A glutamate in a loop near the target's C-terminus sits between two antibody arginines, one from each chain. The target is a C_GCAxxG_C_C family protein from Faecalibaculum, and the binder is an antibody Fv. All structures and binding effects here are computed, not measured.

Target sequence: MSLVEYGEKYYREGGYNCAESVLHAANEYYGLGLHEHDMRCMAGFGGGMFVGSVCGTLVGAQAALSAMIIEVKAHDQMEEIRPASQRLHRNFRNAYNAVECKDIKKDWHTKELKCWKTVEQACRVLEQTVNELELPQAA

Starting antibody: VH: EVQLVQSGAEVKKPGESLKISCKGSGYSGTHLYIGWVRQMPGKGLEWMGIILFKDSRARYSPSFQGQVTISADKSITTAYLQWSSLKASDTAMYYCARRTLALTLDYWGQGTLVTVSS VL: DIVMTQTPLSSPVTLGQPASISCRSSQSLAQADGIADLSWLQQRPGQPPRLLIYDNSNRASGVPDRFSGSGAGTDFTLKISRVEAEDVGVYYCMQYLQRPYTFGGGTKVEIK

Computed backbone of the complex, before any changes:
């Protein structure tokens, strides 16, 4: 299954929010080794933290990227996590022309699909970023 | 500080094998990529390929796929460039360089001159 | 493959005067916020290449502020505001948008 297909599984079939769906999909597709209770920390990032702030799919993608790169803590690996995160954010902005949920919903939300198109595109942005960085895959 | 120290100059004959090295030091982090760049006499720079120490997988420019082998020994933080059978056209300066997750080549080795002549 | 074309091939410059080096890519390297996957390298005579500029406009650590990068899309420029004797060498652009990473043909800066 592709990363996008896992995103559909979690968002459309599983009823997870946009942040949760991206992290769960990435966890399964990339073999991140995150446990179910670890990923519950994404729950509050849906709906732009329920106030239309930063898009939950960007947060979920960033969480996945951090799990791929960080061994212990960010300050040990700033030369790695900073540029990787900046690339993810840049690719996200290229895809959506915005980063906040309230702005993204104007073009990406539909009554029928809700935020599925946003989740789908965020999975593509995450995969693009991982491929550009040439990150190793988890065993 | 990050340093890349390459093995010394080589004078070889066509058909001989060769393995040159690039030893890194001063690196902090878990994602060390070492790329190899060829500079033929009087010419520009050519990207040959790259290796990540963490997974030891080499990735090649199409022009160099099958022509050289890039490998690494993580235990001594050393990358290698290897030919099974040198040609006169392999005469060049070979540089190693660190690639970061910013994708650019920010620290360069001093170069290894390889001369192949009969 | 992305072809990188540099001009001029040679740039003789009077000490203290500006130099300008152009790099054109065969396809767009432009990204959001004007950042592009492009570096500038300096190779002094007999020395390895040295990173000057990354992401189009960011100076690498220890690079003097007389060096600046600019451009967008397919057209990029390295400027040296006041050329000093130690700036003699060959300058290369490099793209890292996609593999294989590719370099321009180089521009020789020399003192006339």

H: and L: mark heavy- and light-chain residues, numbered sequentially along each chain. Target residues, such as that glutamate, E134, have no prefix. Each trial modifies the template, the best design so far.

## Trial 1: L:D33

Changing D to E at position L:33 leaves predicted affinity about the same. In CDR-L1, the aspartate forms a salt bridge with R93, whereas the longer glutamate only rests against it. That bridge seems to contribute little, and the template is unchanged.

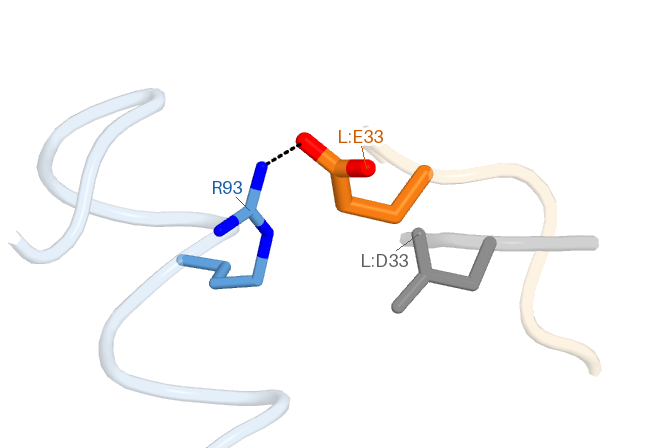
D to E at position L:33 beside R93, with the old side chain gray, the new one orange and target residues blue. Only one of the repeated predictions is pictured each time, with dashes for its possible hydrogen bonds; some don't hold up in repeat predictions, and the text doesn't count them.

## Trial 2: H:D55 and L:D37

Together, D to E at position H:55 and D to G at position L:37 are predicted to weaken binding greatly. In the template, H:D55 lies against P136, and L:D37 forms salt bridges with R87 and R90. The variant cannot be placed reliably and is dropped. Losing the acid between two arginines is a plausible cause, but neither substitution is tested alone.

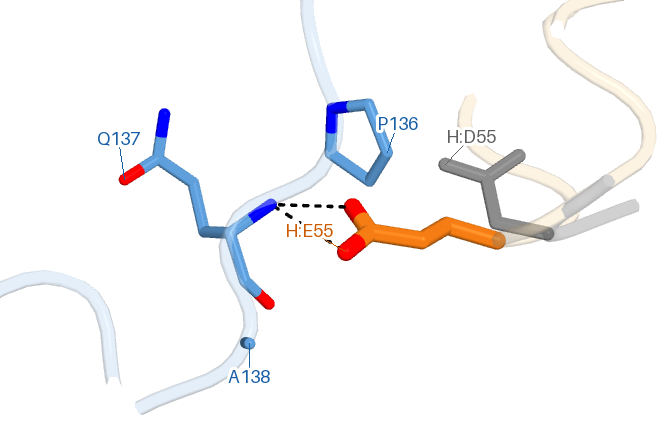
D to E at position H:55, with P136, Q137 and A138.

## Trial 3: H:Y27

Substituting Y to P at position H:27 has little predicted effect. The tyrosine's hydrogen bond to E80 disappears, as does the distant L:D33 bridge to R93, and proline makes no lasting contact. Neither interaction appears essential. The template stays.

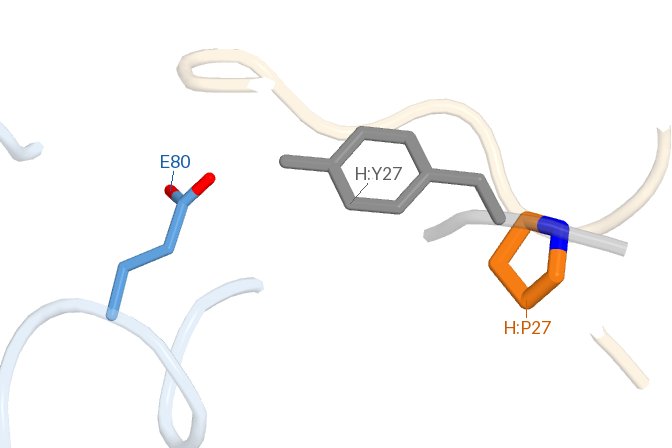
Y to P at position H:27, near E80.

## Trial 4: H:R99

With R to L at position H:99, predicted affinity decreases sharply. This CDR-H3 arginine donates a hydrogen bond to the L133 backbone and pairs with E134. Leucine's side chain can do neither, which probably explains why no dependable binding mode emerges. Arginine is retained.

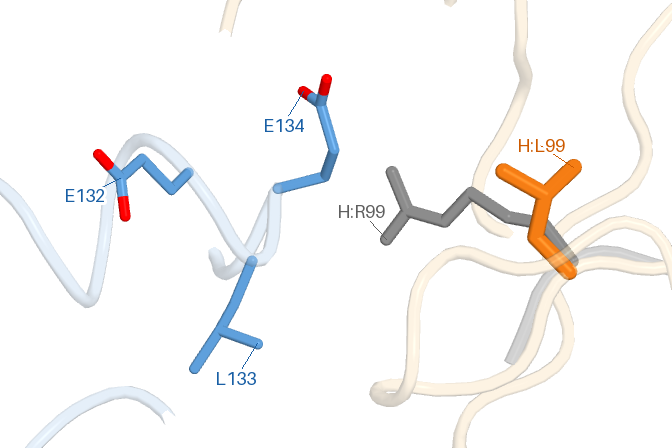
R to L at position H:99, with E132, L133 and E134.

## Trial 5: H:Y27

Predicted binding hardly moves with Y to R at position H:27, so tyrosine stays. Despite its complementary charge, arginine does not take over the contact with E80, and H:T30 loses its backbone hydrogen bond to that residue. Nearby opposite charges do not guarantee a salt bridge.

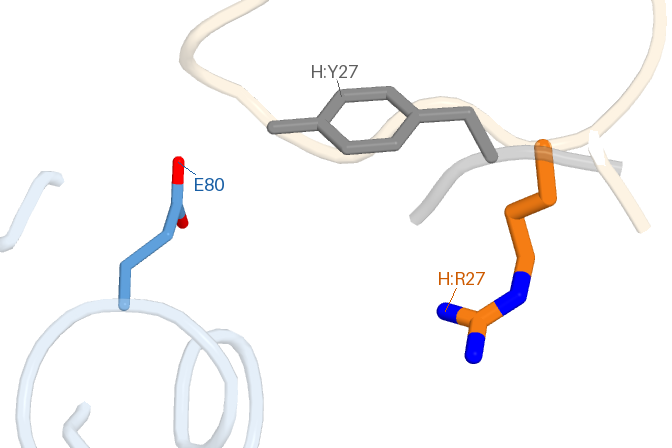
Y to R at position H:27, near E80.

## Trial 6: H:R57

The predicted effect of R to M at position H:57 is roughly neutral. The CDR-H2 arginine only grazes L135, and methionine finds no steady partner, suggesting a peripheral position. H:H31 also loses contact with P136, at no evident cost. The template is kept.

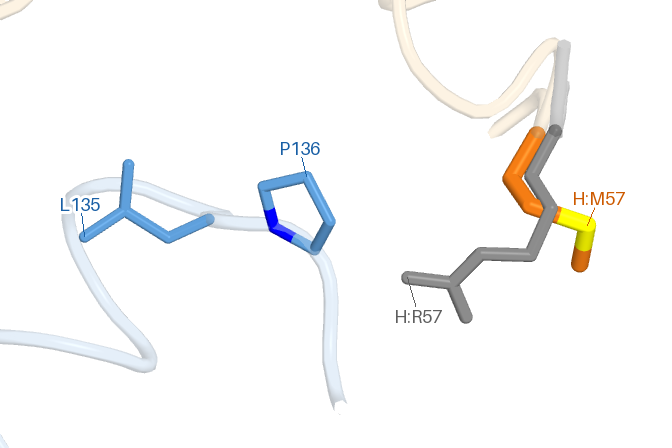
R to M at position H:57, with L135 and P136.

## Trial 7: H:L101

Changing L to I at position H:101 is predicted to destabilize the complex severely. The CDR-H3 leucine nestles among E80, L133 and L135, while the isoleucine variant has no trustworthy placement. Isoleucine is similarly hydrophobic but branches closer to the backbone, so shape probably matters here. Leucine remains.

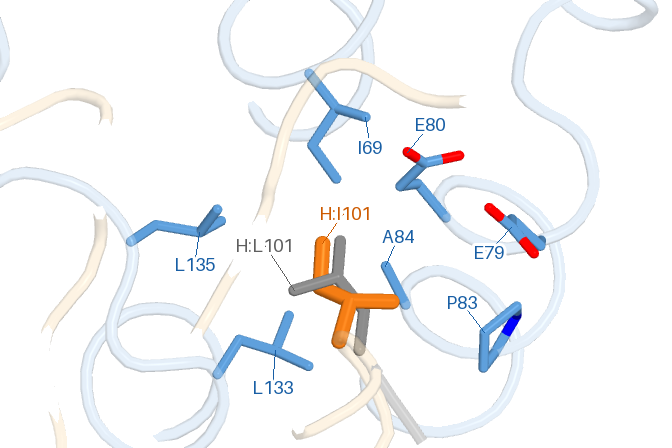
L to I at position H:101, among I69, E80, P83, L133 and L135.

## Trial 8: L:Q31

Predicted affinity increases with Q to Y at position L:31. Glutamine lies against R90 and hydrogen-bonds to N94. Tyrosine contacts both and hydrogen-bonds to R87, while L:D55 gains a salt bridge with R90. The ring plausibly covers more of this helical surface while its hydroxyl reaches a further arginine. This variant becomes the template.

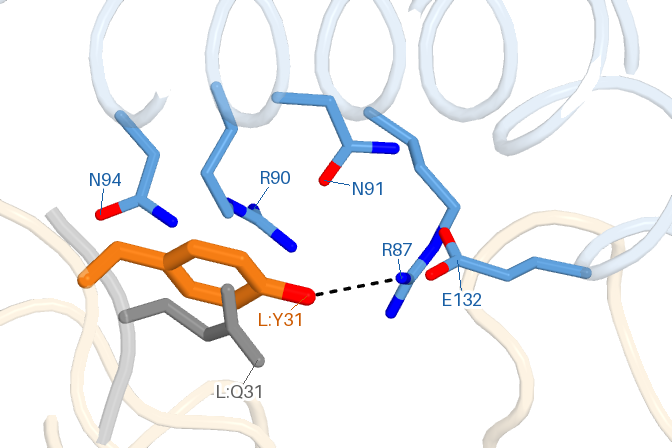
Q to Y at position L:31, with R87, R90 and N94.

## Trial 9: L:D33

The substitution D to P at position L:33 is predicted to diminish binding greatly and is discarded. Aspartate now only brushes R93, and proline has no persistent contact, so contacts do not explain the result. Since glutamate is tolerated in trial 1, proline's constrained backbone may be distorting CDR-L1.

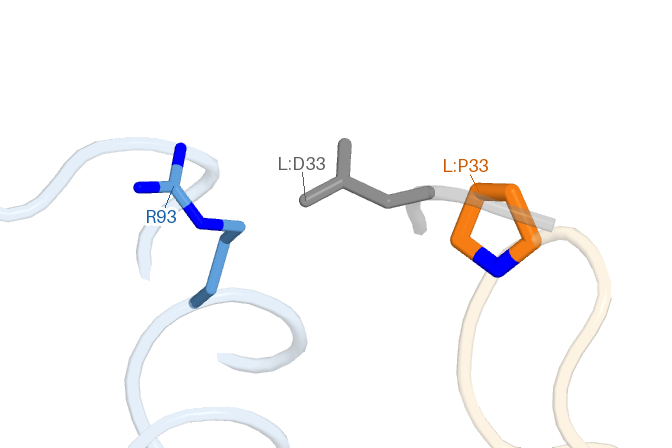
D to P at position L:33, near R93.

## Trial 10: L:Y96

For Y to D at position L:96, the predicted effect is strongly negative. The CDR-L3 tyrosine makes only marginal contact with R87, too little to explain why the variant lacks a reliable pose. The ring may instead support the antibody's own loops. It stays in the template.

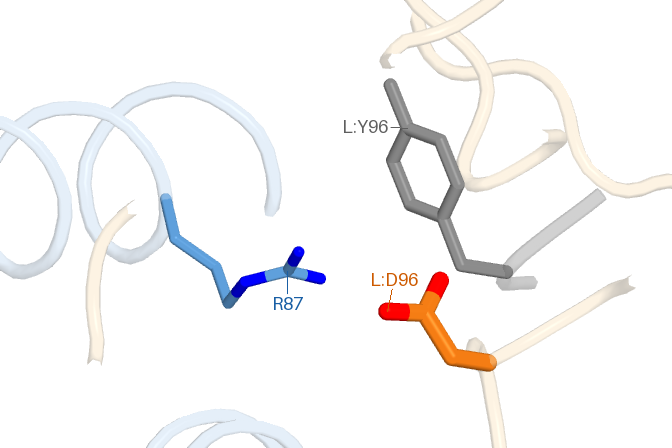
Y to D at position L:96, near R87.

## Trial 11: H:L103

Predicted affinity decreases steeply with L to D at position H:103. Leucine sits against R87 and L133, whereas aspartate yields no convincing complex. Although R87 offers a positive charge, burying a carboxylate beside L133 probably costs more than any pairing returns. Leucine is kept.

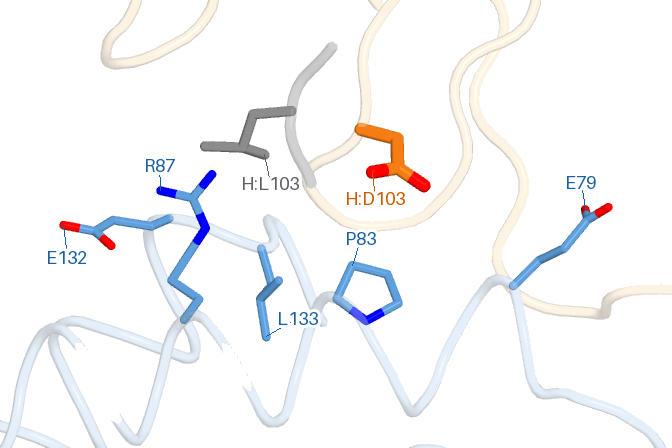
L to D at position H:103, with P83, R87, E132 and L133.

## Trial 12: H:Y27 and H:R99

Combining Y to N at position H:27 with R to I at position H:99 is predicted to weaken binding greatly. Neither new residue holds the target, so the old bonds to E80, L133 and E134 vanish. H:Y33, H:K54 and L:D55 also lose contacts, though L:R99 gains a hydrogen bond to N131. The earlier single substitutions point to H:99 as the likelier cause. Neither change is kept.

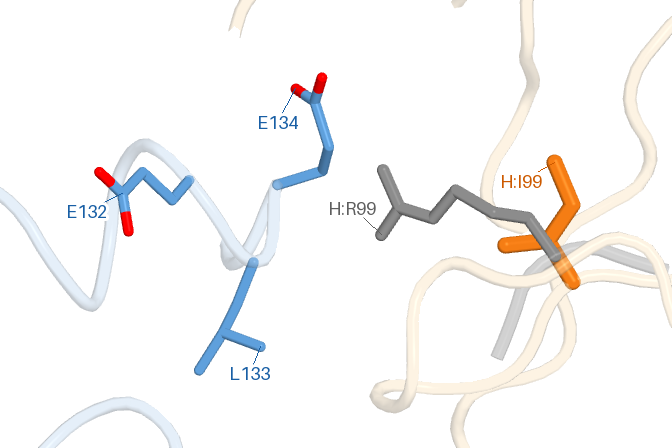
R to I at position H:99, with E132, L133 and E134.

## Trial 13: H:H31

Changing H to W at position H:31 is predicted to strengthen binding. In CDR-H1, histidine touches I69 and E80 and hydrogen-bonds to the latter. Tryptophan gives up that bonding but extends the packing to L135 and P136. Meanwhile H:L101 gains contact with P83, and H:T30 loses hydrogen bonds to Q77 and E80. Broader nonpolar contact apparently outweighs the polar losses, and tryptophan joins the template.

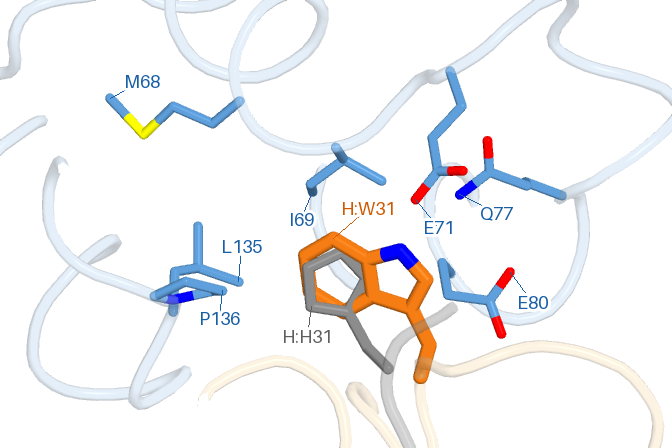
H to W at position H:31, among I69, E71, E80, L135 and P136.

## Trial 14: L:L97 and L:R99

Pairing L to R at position L:97 with R to K at position L:99 is predicted to boost binding. Where leucine scarcely reaches E132, arginine forms a salt bridge. At L:99, lysine preserves the bridge to E134 and the hydrogen bond to the N131 backbone, though it no longer packs against N131. Elsewhere, H:Y27 releases E80 and H:L101 releases L135. The added charge pair may explain the gain, but its share is not isolated. Both substitutions enter the template.

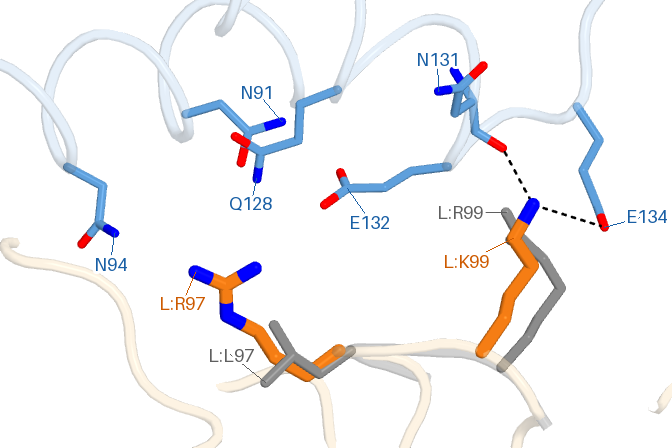
L to R at position L:97 and R to K at position L:99, with N131, E132 and E134.

## Trial 15: H:L52

With L to I at position H:52, predicted affinity is essentially level, and the template stands. Packing shifts from P136 to E134. H:T30 and H:R57 gain contacts, while H:R59 lets go of E134 and H:W31 loses a hydrogen bond it makes to E71 in the template. These changes seem to cancel, unlike the same exchange at H:101.

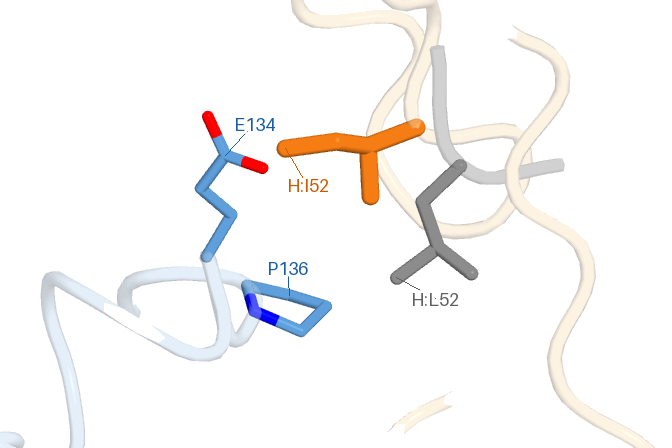
L to I at position H:52, with E134 and P136.

## Trial 16: H:D55 and L:Y31

Introducing D to E at position H:55 with Y to R at position L:31 is predicted to destabilize the complex greatly. Glutamate still lies against P136, but L:R31 replaces tyrosine's hydrogen bond with a positive charge close to R87 and R90. Heavy-chain contacts also shift, with losses at H:W31 and H:Y33 and gains at H:Y27 and H:L101. Repulsion is the likeliest cause, although H:E55, also present in trial 2, cannot be cleared. The pair is set aside.

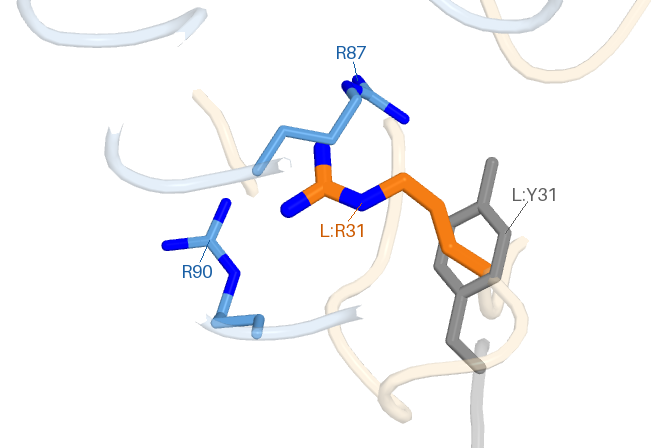
Y to R at position L:31 beside R87 and R90, with the old binder overlaid on the new pose.

## The resulting design

The best design comes from trial 14, with predicted binding far stronger than at the start. It carries H:W31, L:Y31, L:R97 and L:K99, and its interface is modelled with confidence.

Final antibody: VH: EVQLVQSGAEVKKPGESLKISCKGSGYSGTWLYIGWVRQMPGKGLEWMGIILFKDSRARYSPSFQGQVTISADKSITTAYLQWSSLKASDTAMYYCARRTLALTLDYWGQGTLVTVSS VL: DIVMTQTPLSSPVTLGQPASISCRSSQSLAYADGIADLSWLQQRPGQPPRLLIYDNSNRASGVPDRFSGSGAGTDFTLKISRVEAEDVGVYYCMQYRQKPYTFGGGTKVEIK

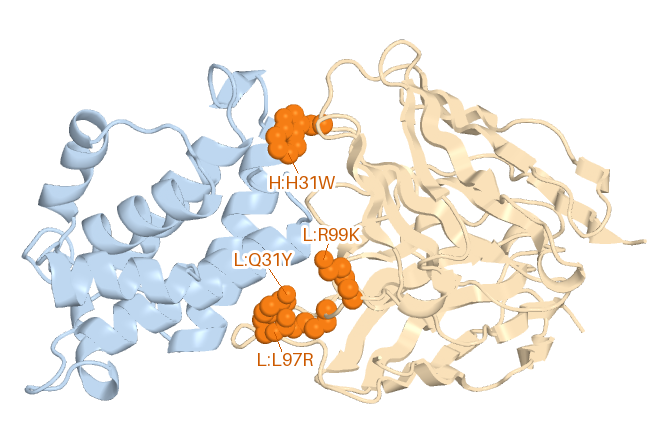
The final complex, with the target pale blue, the binder pale orange and side chains that differ from the start as orange spheres.

## What the target wants

Along the stretch from N131 to E134, the predictions favor positive hydrogen-bond donors: arginine at H:99, and the L:R97 and L:K99 pair. The basic patch at R87 and R90 instead suits a tyrosine at L:31 and probably an acid at L:37. The nonpolar surface around I69, L133, L135 and P136 favors tryptophan at H:31 and leucines at H:101 and H:103.

Positions H:27, H:52 and H:57 tolerate the single substitutions tried. The predictions favor keeping tyrosine at L:96 and avoiding aliphatic residues at H:99, isoleucine at H:101, aspartate at H:103, proline at L:33 and, most likely, positive charge at L:31.